Antibody Fv designs against a KTSC domain-containing protein

The target is a KTSC domain-containing protein from Enterobacterales: MLFQDVTSSKIKTIGYYPSEKILEIVFIASGTYQYVGVSAKTHKAFLEAKSKGRFFDGVIKDKYLCRKIG

The starting Fv, numbered sequentially along each chain: VH: EVQLVQSGRGLVRPGGSLRLSCAASGFTFSNYDMSWVRQGPGMGLEWVSTILGGINYTYYVDSVKGRFTISRDNSKDTLFLHMTSLRAEDTAVYYCAKHSYEYLPFSSFGSWGQGTLVTVSS VL: DIVMTQSPSTLSASVGDRVTITCRASQSISNYLAWYQQKPGKAPKLLMYKASNLHTGVPSRFSGSGSGTEFTLTISSLQTDDFATYYCQKLGTSSSTFGPGTKVEIK

Predicted starting complex, target first:
């Protein structure tokens, strides 16, 4: 629903489904993943982070159930 | 051909429990999000619950939270709805529905089961 | 929560008529809307997705349009098979995702 290309060495696109609380990340090298139970506040903080890669590693990675979709 | 064949049915008193099932065939069941949609007598459609494919994550309409549990068995290609603390207002035909696309919870319901009547009355 | 409404609630028409059904969302839903057809005693069938895309096997006399808060389903020349109830749906998994329905009945 809300998709944004970003500048990062690791991440190509960040998307978010607000009603479902699903964060979708298109990685440059490793495919596309959906992370469940991610709040709108966390999504906003992710988009505002200076380093999307560091935010992902520190806040998202291994903190939310996810599925690979692509 | 996609098929969704529902079983389970019941006439049950308020406070009772039932378990509905929906047997799927003709698609890779584990890759699809699945939903239950109900329709009261003479009423419109109401989404009840969704379970994601590939991971155990679920969503419920507020009126059933804490009373209904959606689940799936990917080894048997079967979707379930376990209903407890049933109320008269839960009386409806319950449909299982397959989302139209793999891994897309924000998608339409492309295939539907035949429906299961659940009647909750004294 | 986004409320979906439909108009008219009931519509009487004859075979061959052009029929238009309206669905409104209380807030913008972009083009994330589906249409379903349901006959008495039967499960709904998907007609349209993303407002204007025909589902596989749906006759071309059905068309959809709109975005944002207002959407229409049009049947260009009503057939006997088209007497049914039509529901719009906001795509997603939140409460109140379906409109209340529009019944199309024979005049």

Every structure and effect on binding described here comes from computation, not experiment.

Round 1. The heavy-chain swaps are p.Asp33Gly, p.Tyr57Lys, p.Tyr103His and p.Phe106Tyr. Predicted outcome: a large loss of affinity. No reliable complex emerges. Gly33 cannot keep the aspartate's salt bridge to target Arg67, a plausible cause, but the swaps also alter packing against target Val36 (position 57), Arg67 and Ile69 (103), and Met1 and Tyr17 (106).

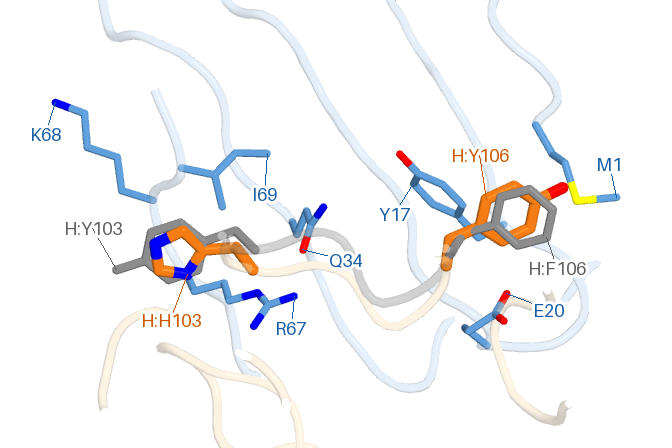
Heavy-chain p.Tyr103His and p.Phe106Tyr overlaid on the parent pose near target Tyr17 and Arg67, with old side chains gray, new ones orange and target residues blue. Here and below, any dashes link polar atoms that lie close in one sampled model; the description keeps to bonds found in a majority of the models.

Round 2. The binder receives heavy-chain p.Asn56Gln, p.Tyr101Trp, p.Leu104Phe and p.Phe106Gly. The predicted outcome for binding is an improvement. In CDR-H3, Phe104 takes over the packing on target Met1 and Tyr17 from position 106, and Pro105 gains contact with target Gln34. Gln56 still only grazes the target, and Trp101 makes no lasting contact. The relocated ring may suit this patch better, though no swap is isolated. This becomes the parent sequence.

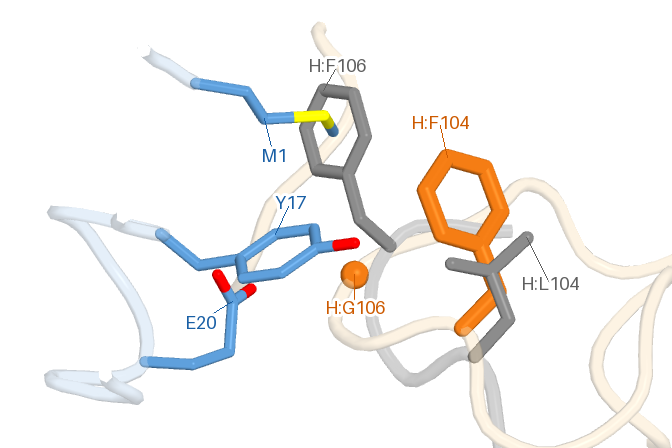
Heavy-chain p.Phe106Gly and p.Leu104Phe beside target Met1, Tyr17 and Glu20.

Round 3. The predicted outcome of heavy-chain p.Tyr103Phe with light-chain p.Ser95Gln is a gain in binding. Phe103 keeps the tyrosine's backbone hydrogen bond to target Gln34 and its packing on Arg67 and Ile69, while position 95 stays off the interface. The contacts do not explain the gain. Both swaps are carried forward.

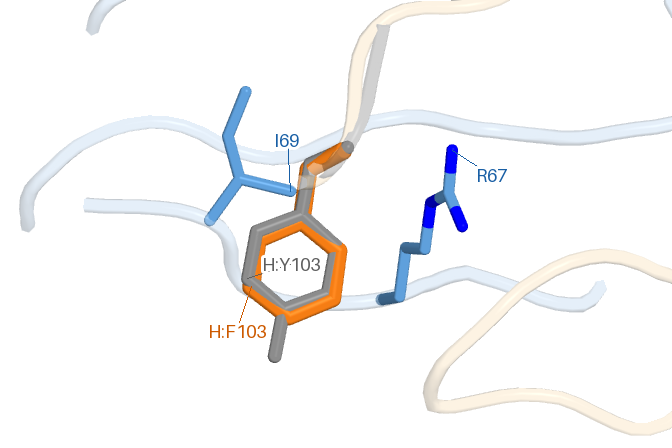
Heavy-chain p.Tyr103Phe beside target Arg67 and Ile69.

Round 4. The swaps are heavy-chain p.Phe103Leu and p.Phe104Leu. Predicted outcome: a large loss of affinity. Leu103 retains the same partners, while Leu104 holds target Tyr17 but loses Met1. Leucine is hydrophobic too, so the broad face of a ring may matter at one or both positions.

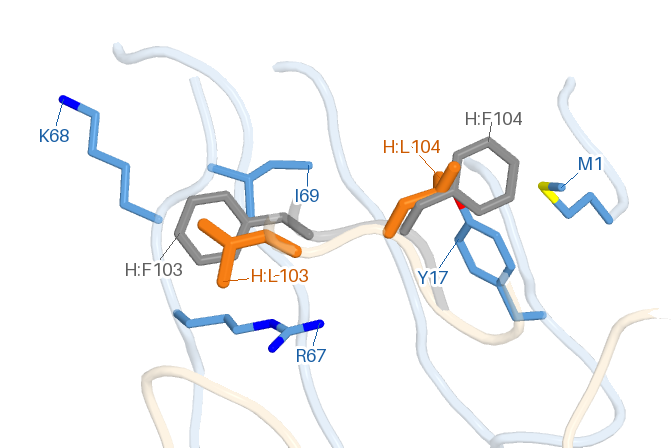
Heavy-chain p.Phe103Leu and p.Phe104Leu near target Met1, Tyr17, Arg67 and Ile69.

Round 5. The binder is changed by heavy-chain p.His99Gly, p.Glu102Gly and p.Phe103Tyr. The predicted outcome for binding is a steep decline. Residue 103 leaves target Arg67 and Ile69 for Tyr17, Glu20 and Ile22, hydrogen-bonding to Glu20. Gly99 stays clear of the target, and Gly102 merely brushes the vacated patch. Heavy-chain Ile55, Phe104 and Pro105 lose target Leu65, Met1 and Glu20, respectively. The loop seems to settle into a poorer arrangement.

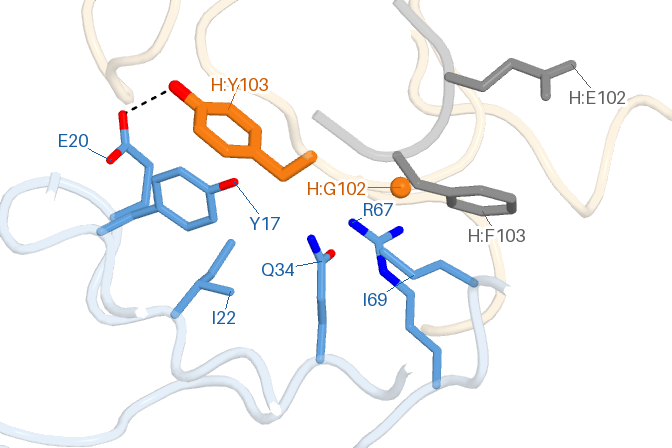
Heavy-chain p.Phe103Tyr and p.Glu102Gly among target Tyr17, Glu20, Ile22, Arg67 and Ile69.

Round 6. The predicted outcome of heavy-chain p.Gly53Pro and p.Pro105Leu is a large loss of binding. The complex cannot be placed with confidence. In the parent, the Gly53 backbone hydrogen-bonds to target Arg67, and Pro105 nestles against target Tyr17, Glu20, Ile22 and Gln34. Adding or removing a proline could reshape either loop.

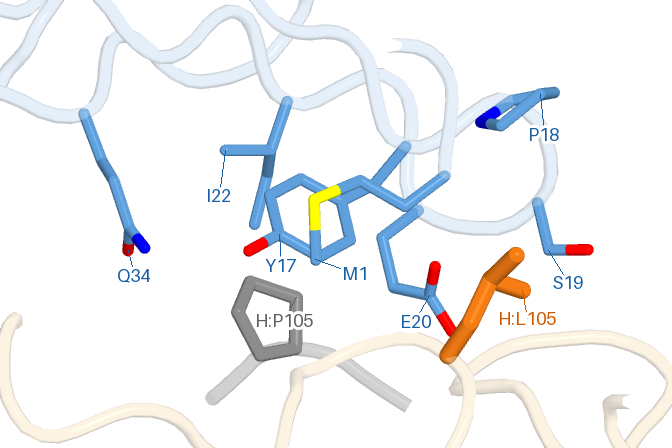
Heavy-chain p.Pro105Leu overlaid on the parent pose near target Tyr17, Glu20, Ile22 and Gln34.

Round 7. This round combines heavy-chain p.Leu52Asp, p.Gly53Ile, p.Tyr59Asn and p.Phe104Tyr. Predicted outcome: a large loss of affinity. No dependable pose remains. Aspartate could in principle pair with target Arg67, but it replaces a leucine that packs there, while Ile53 may crowd the site. Asn59 is probably too short to copy the tyrosine's hydrogen bond to the target Glu20 backbone. Tyr104 adds a hydroxyl near target Met1 and Tyr17.

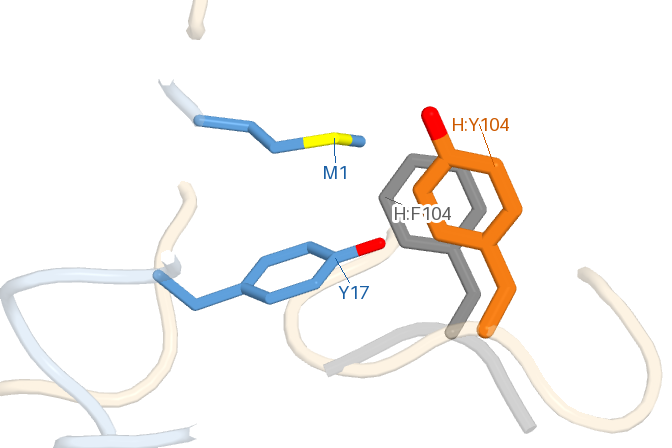
Heavy-chain p.Phe104Tyr overlaid on the parent pose beside target Met1 and Tyr17.

Round 8. The binder takes heavy-chain p.Gly54Phe and p.Phe103Leu. The predicted outcome for binding is a sharp decline. The binding mode becomes uncertain. Gly54 only skims target Arg67, and a ring there may distort CDR-H2. As in round 4, Leu103 also removes the ring lying against target Arg67 and Ile69.

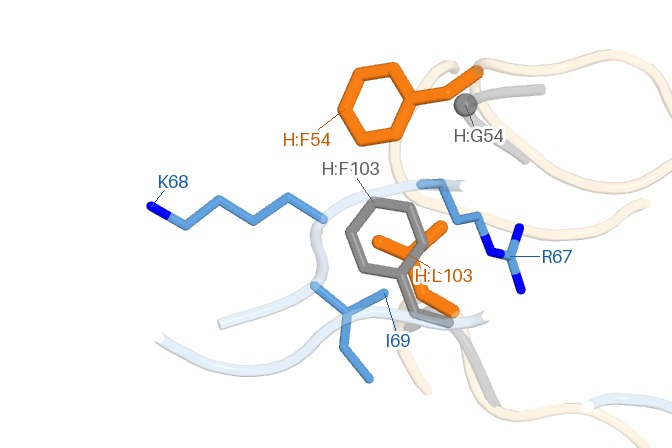
Heavy-chain p.Phe103Leu and p.Gly54Phe near target Arg67, Lys68 and Ile69.

Round 9. The predicted outcome of heavy-chain p.Asp33Glu, p.Tyr57Thr, p.Pro105Trp and p.Gly106Lys is a large loss of binding. No convincing complex forms. Glu33 keeps the charge facing target Arg67 but changes its reach, and Thr57 offers target Val36 less surface. Trp105 and Lys106 add bulk near target Glu20, where room may be short.

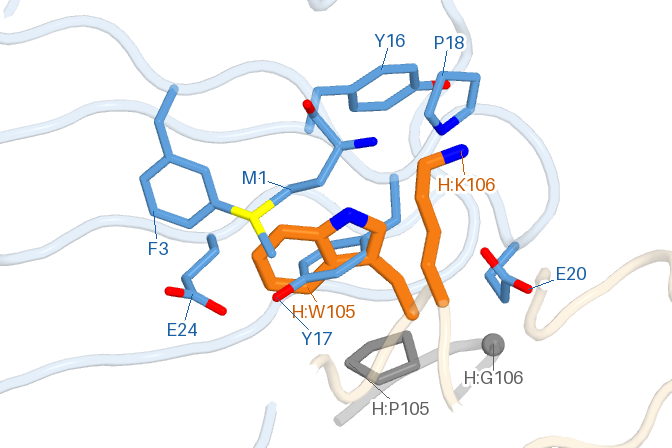
Heavy-chain p.Pro105Trp and p.Gly106Lys overlaid on the parent pose near target Tyr17 and Glu20.

Round 10. The swaps are heavy-chain p.Gly53Ala, p.Ile55Leu and p.Tyr57Pro, with light-chain p.Gly92Glu. Predicted outcome: a large loss of affinity. The pose is unresolved. Parent Ile55 fits against target Val36, Leu65, Cys66 and Arg67, and the CDR-H2 swaps may spoil that fit while removing the ring at 57. Light-chain Glu92 could also repel target Glu20.

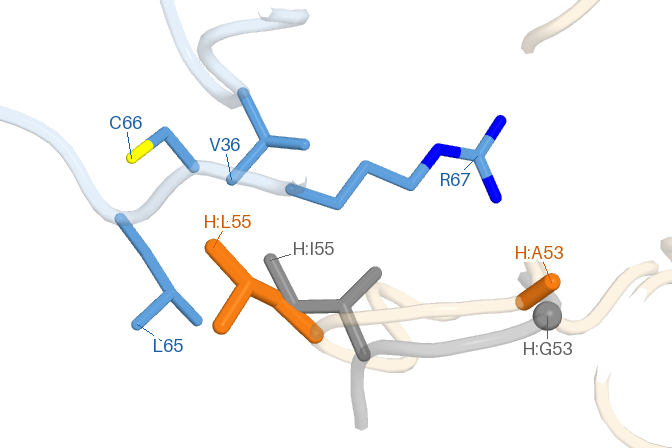
Heavy-chain p.Ile55Leu and p.Gly53Ala overlaid on the parent pose near target Val36, Leu65, Cys66 and Arg67.

Round 11. The binder receives heavy-chain p.His99Gly and p.Glu102Gly, with light-chain p.Ser94Gly. The predicted outcome for binding is an improvement. None of these positions steadily touches the target, so the effect is probably indirect. Heavy-chain Phe104 moves from target Met1 onto Glu20 and Ile22 and takes over the backbone hydrogen bond to Gln34 from Phe103, which stays on Arg67 and Ile69. Heavy-chain Pro105 gives up target Ile22. The same heavy-chain glycines appear in round 5, so their effect seems to depend on the accompanying swaps. This becomes the parent sequence.

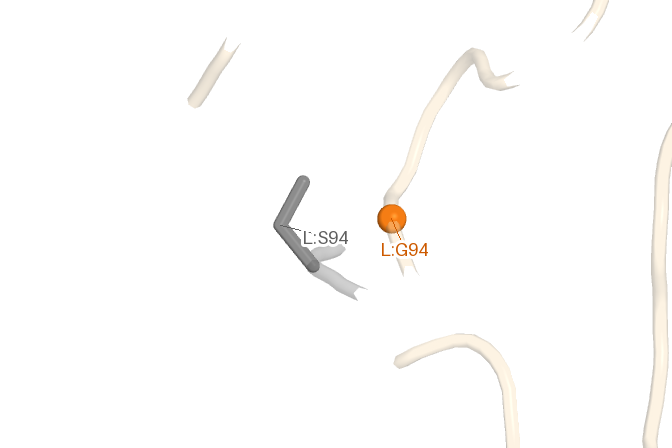
Light-chain p.Ser94Gly, with no target residue close enough to draw.

Round 12. The predicted outcome of heavy-chain p.Leu52Lys and p.Tyr57Leu with light-chain p.Gly92Gln is a large loss of binding. No trustworthy pose results. Lys52 puts a positive charge where leucine packs on target Arg67, which suggests repulsion. Leu57 removes the ring on target Val36, and Gln92 adds bulk beside target Glu20.

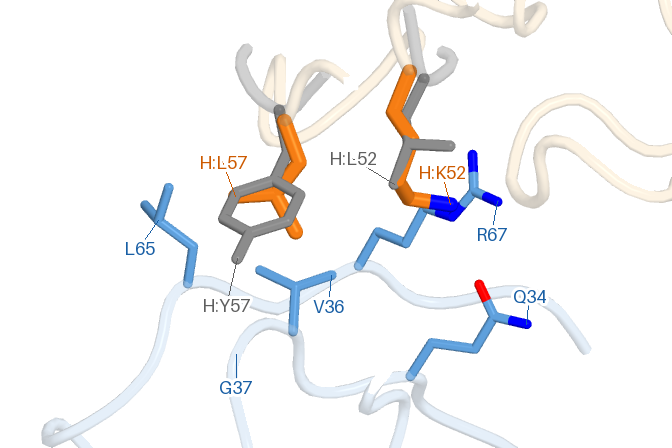
Heavy-chain p.Tyr57Leu and p.Leu52Lys overlaid on the parent pose near target Val36 and Arg67.

Round 13. This round joins heavy-chain p.Tyr59Asp and p.Phe104Leu with light-chain p.Tyr32Gln. Predicted outcome: a large loss of affinity. The modelled complex is unreliable. The swaps remove the heavy-chain rings on target Glu20 and Ile22, along with the light-chain tyrosine that packs on target Met1 and Tyr17 and hydrogen-bonds to the latter. Asp59 may also repel target Glu20.

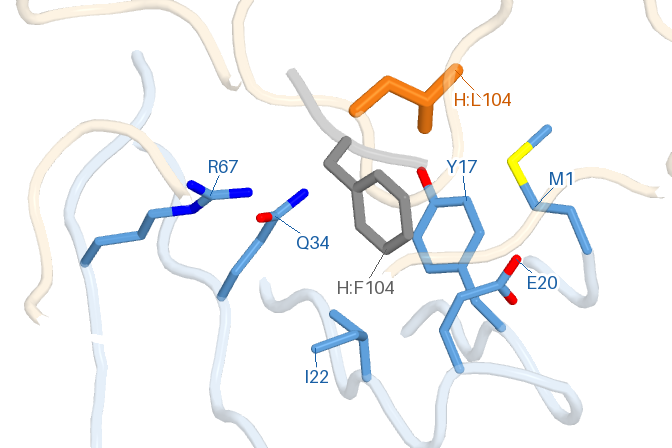
Heavy-chain p.Phe104Leu near target Tyr17, Glu20, Ile22 and Gln34.

Round 14. The binder is changed by heavy-chain p.Leu52Gln and p.Pro105Met. The predicted outcome for binding is a steep decline. No clear binding mode is found. Gln52 makes the packing on target Arg67 more polar, while flexible Met105 replaces a rigid ring against target Tyr17 and Glu20. Either could be responsible.

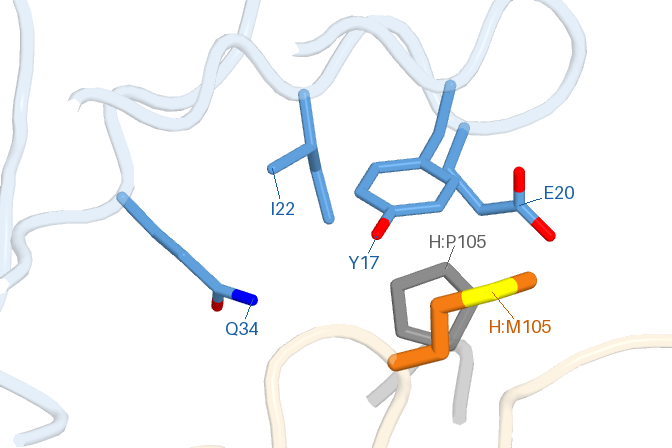
Heavy-chain p.Pro105Met beside target Tyr17, Glu20, Ile22 and Gln34.

Round 15. The predicted outcome of heavy-chain p.Leu52His with light-chain p.Ile29Asp, p.Tyr32Asn and p.Gly92Glu is a large loss of binding. The pose is again in doubt. His52 replaces the leucine on target Arg67, and Asn32 removes the ring on target Met1 and Tyr17. Asp29, at a position that only grazes target Met1, may unsettle CDR-L1, and Glu92 brings a like charge toward target Glu20.

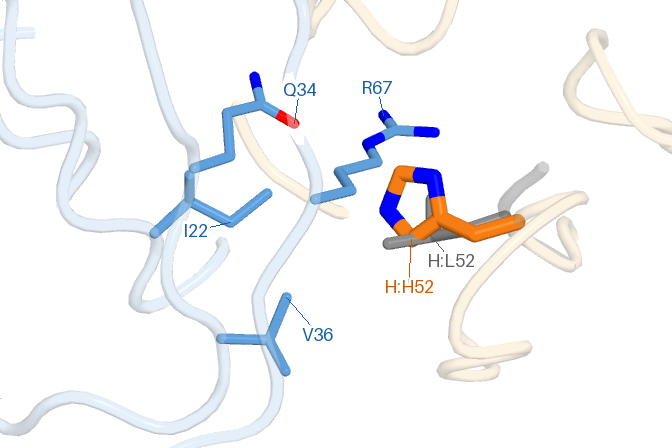
Heavy-chain p.Leu52His overlaid on the parent pose near target Val36 and Arg67.

Round 16. The swaps are heavy-chain p.Ile55Tyr, p.Phe104Trp and p.Pro105Val, with light-chain p.Thr93Ile. Predicted outcome: a large loss of affinity. The Fv finds no consistent placement. Larger rings may crowd target Val36 and Cys66 (position 55) or Glu20 and Ile22 (104), and Val105 loosens the loop. Ile93 lacks the hydroxyl with which threonine hydrogen-bonds to target Glu20.

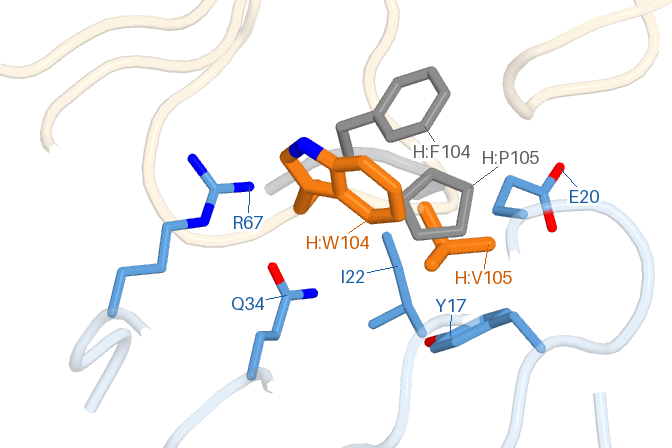
Heavy-chain p.Phe104Trp and p.Pro105Val overlaid on the parent pose near target Tyr17, Glu20 and Ile22.

Round 17. The binder takes heavy-chain p.Phe103Tyr with light-chain p.Ser30Asp and p.Tyr32Arg. The predicted outcome for binding is no real change. Tyr103 stays on target Arg67 and Ile69. Both light-chain positions lose target Met1, and Arg32 packs on Tyr17 without the former hydrogen bond. These lost contacts appear dispensable, unless the swaps offset one another. The parent sequence is retained.

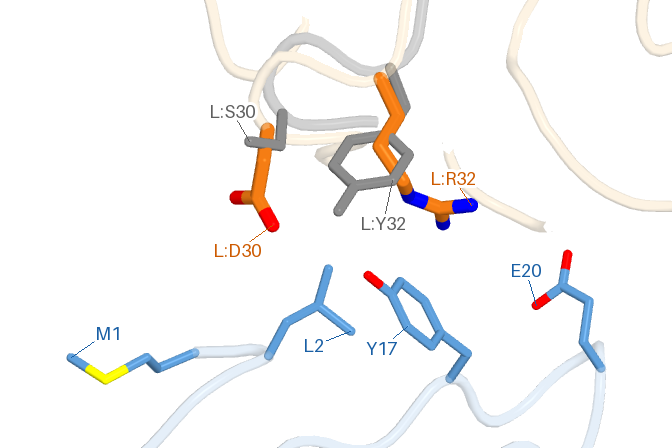
Light-chain p.Tyr32Arg and p.Ser30Asp near target Met1, Tyr17 and Glu20.

The best design carries the swaps of rounds 2, 3 and 11. It has a confidently modelled interface and is predicted to bind far better than the start: VH: EVQLVQSGRGLVRPGGSLRLSCAASGFTFSNYDMSWVRQGPGMGLEWVSTILGGIQYTYYVDSVKGRFTISRDNSKDTLFLHMTSLRAEDTAVYYCAKGSWGFFPGSSFGSWGQGTLVTVSS VL: DIVMTQSPSTLSASVGDRVTITCRASQSISNYLAWYQQKPGKAPKLLMYKASNLHTGVPSRFSGSGSGTEFTLTISSLQTDDFATYYCQKLGTGQSTFGPGTKVEIK

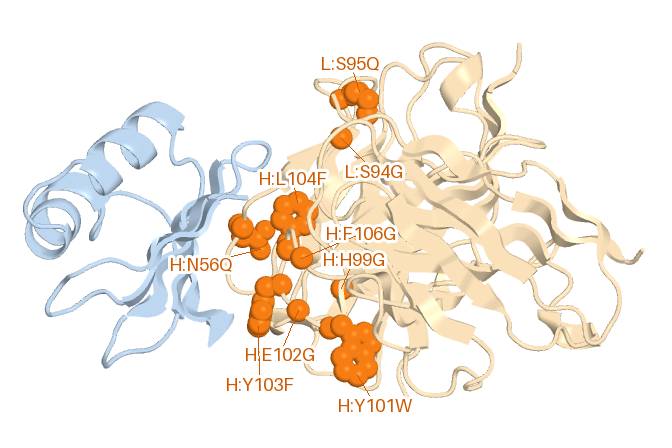
The final complex, with the target pale blue, the binder pale orange and side chains that differ from the start as orange spheres.

The predictions favor a binder that surrounds Arg67, on a target strand, with heavy-chain Asp33 for the salt bridge, Leu52 and Ile55 for nonpolar packing, Gly53 for a backbone hydrogen bond, and phenylalanine or tyrosine at 103, which also covers target Ile69. Heavy-chain Ile55 and Tyr57 cover target Val36. Around Glu20, in a target loop, they favor hydrogen bonds from heavy-chain Tyr59 and light-chain Thr93, with heavy-chain Phe104 and compact Pro105 packing alongside and reaching target Ile22 and Tyr17, respectively. Contact with target Met1 looks negotiable.

The predictions disfavor leucine at heavy-chain 103 or 104, polar or charged residues at 52, side chains at 53, replacement of Pro105, and acids near target Glu20. Every round combines swaps, so these preferences are inferred from groups rather than established for single positions.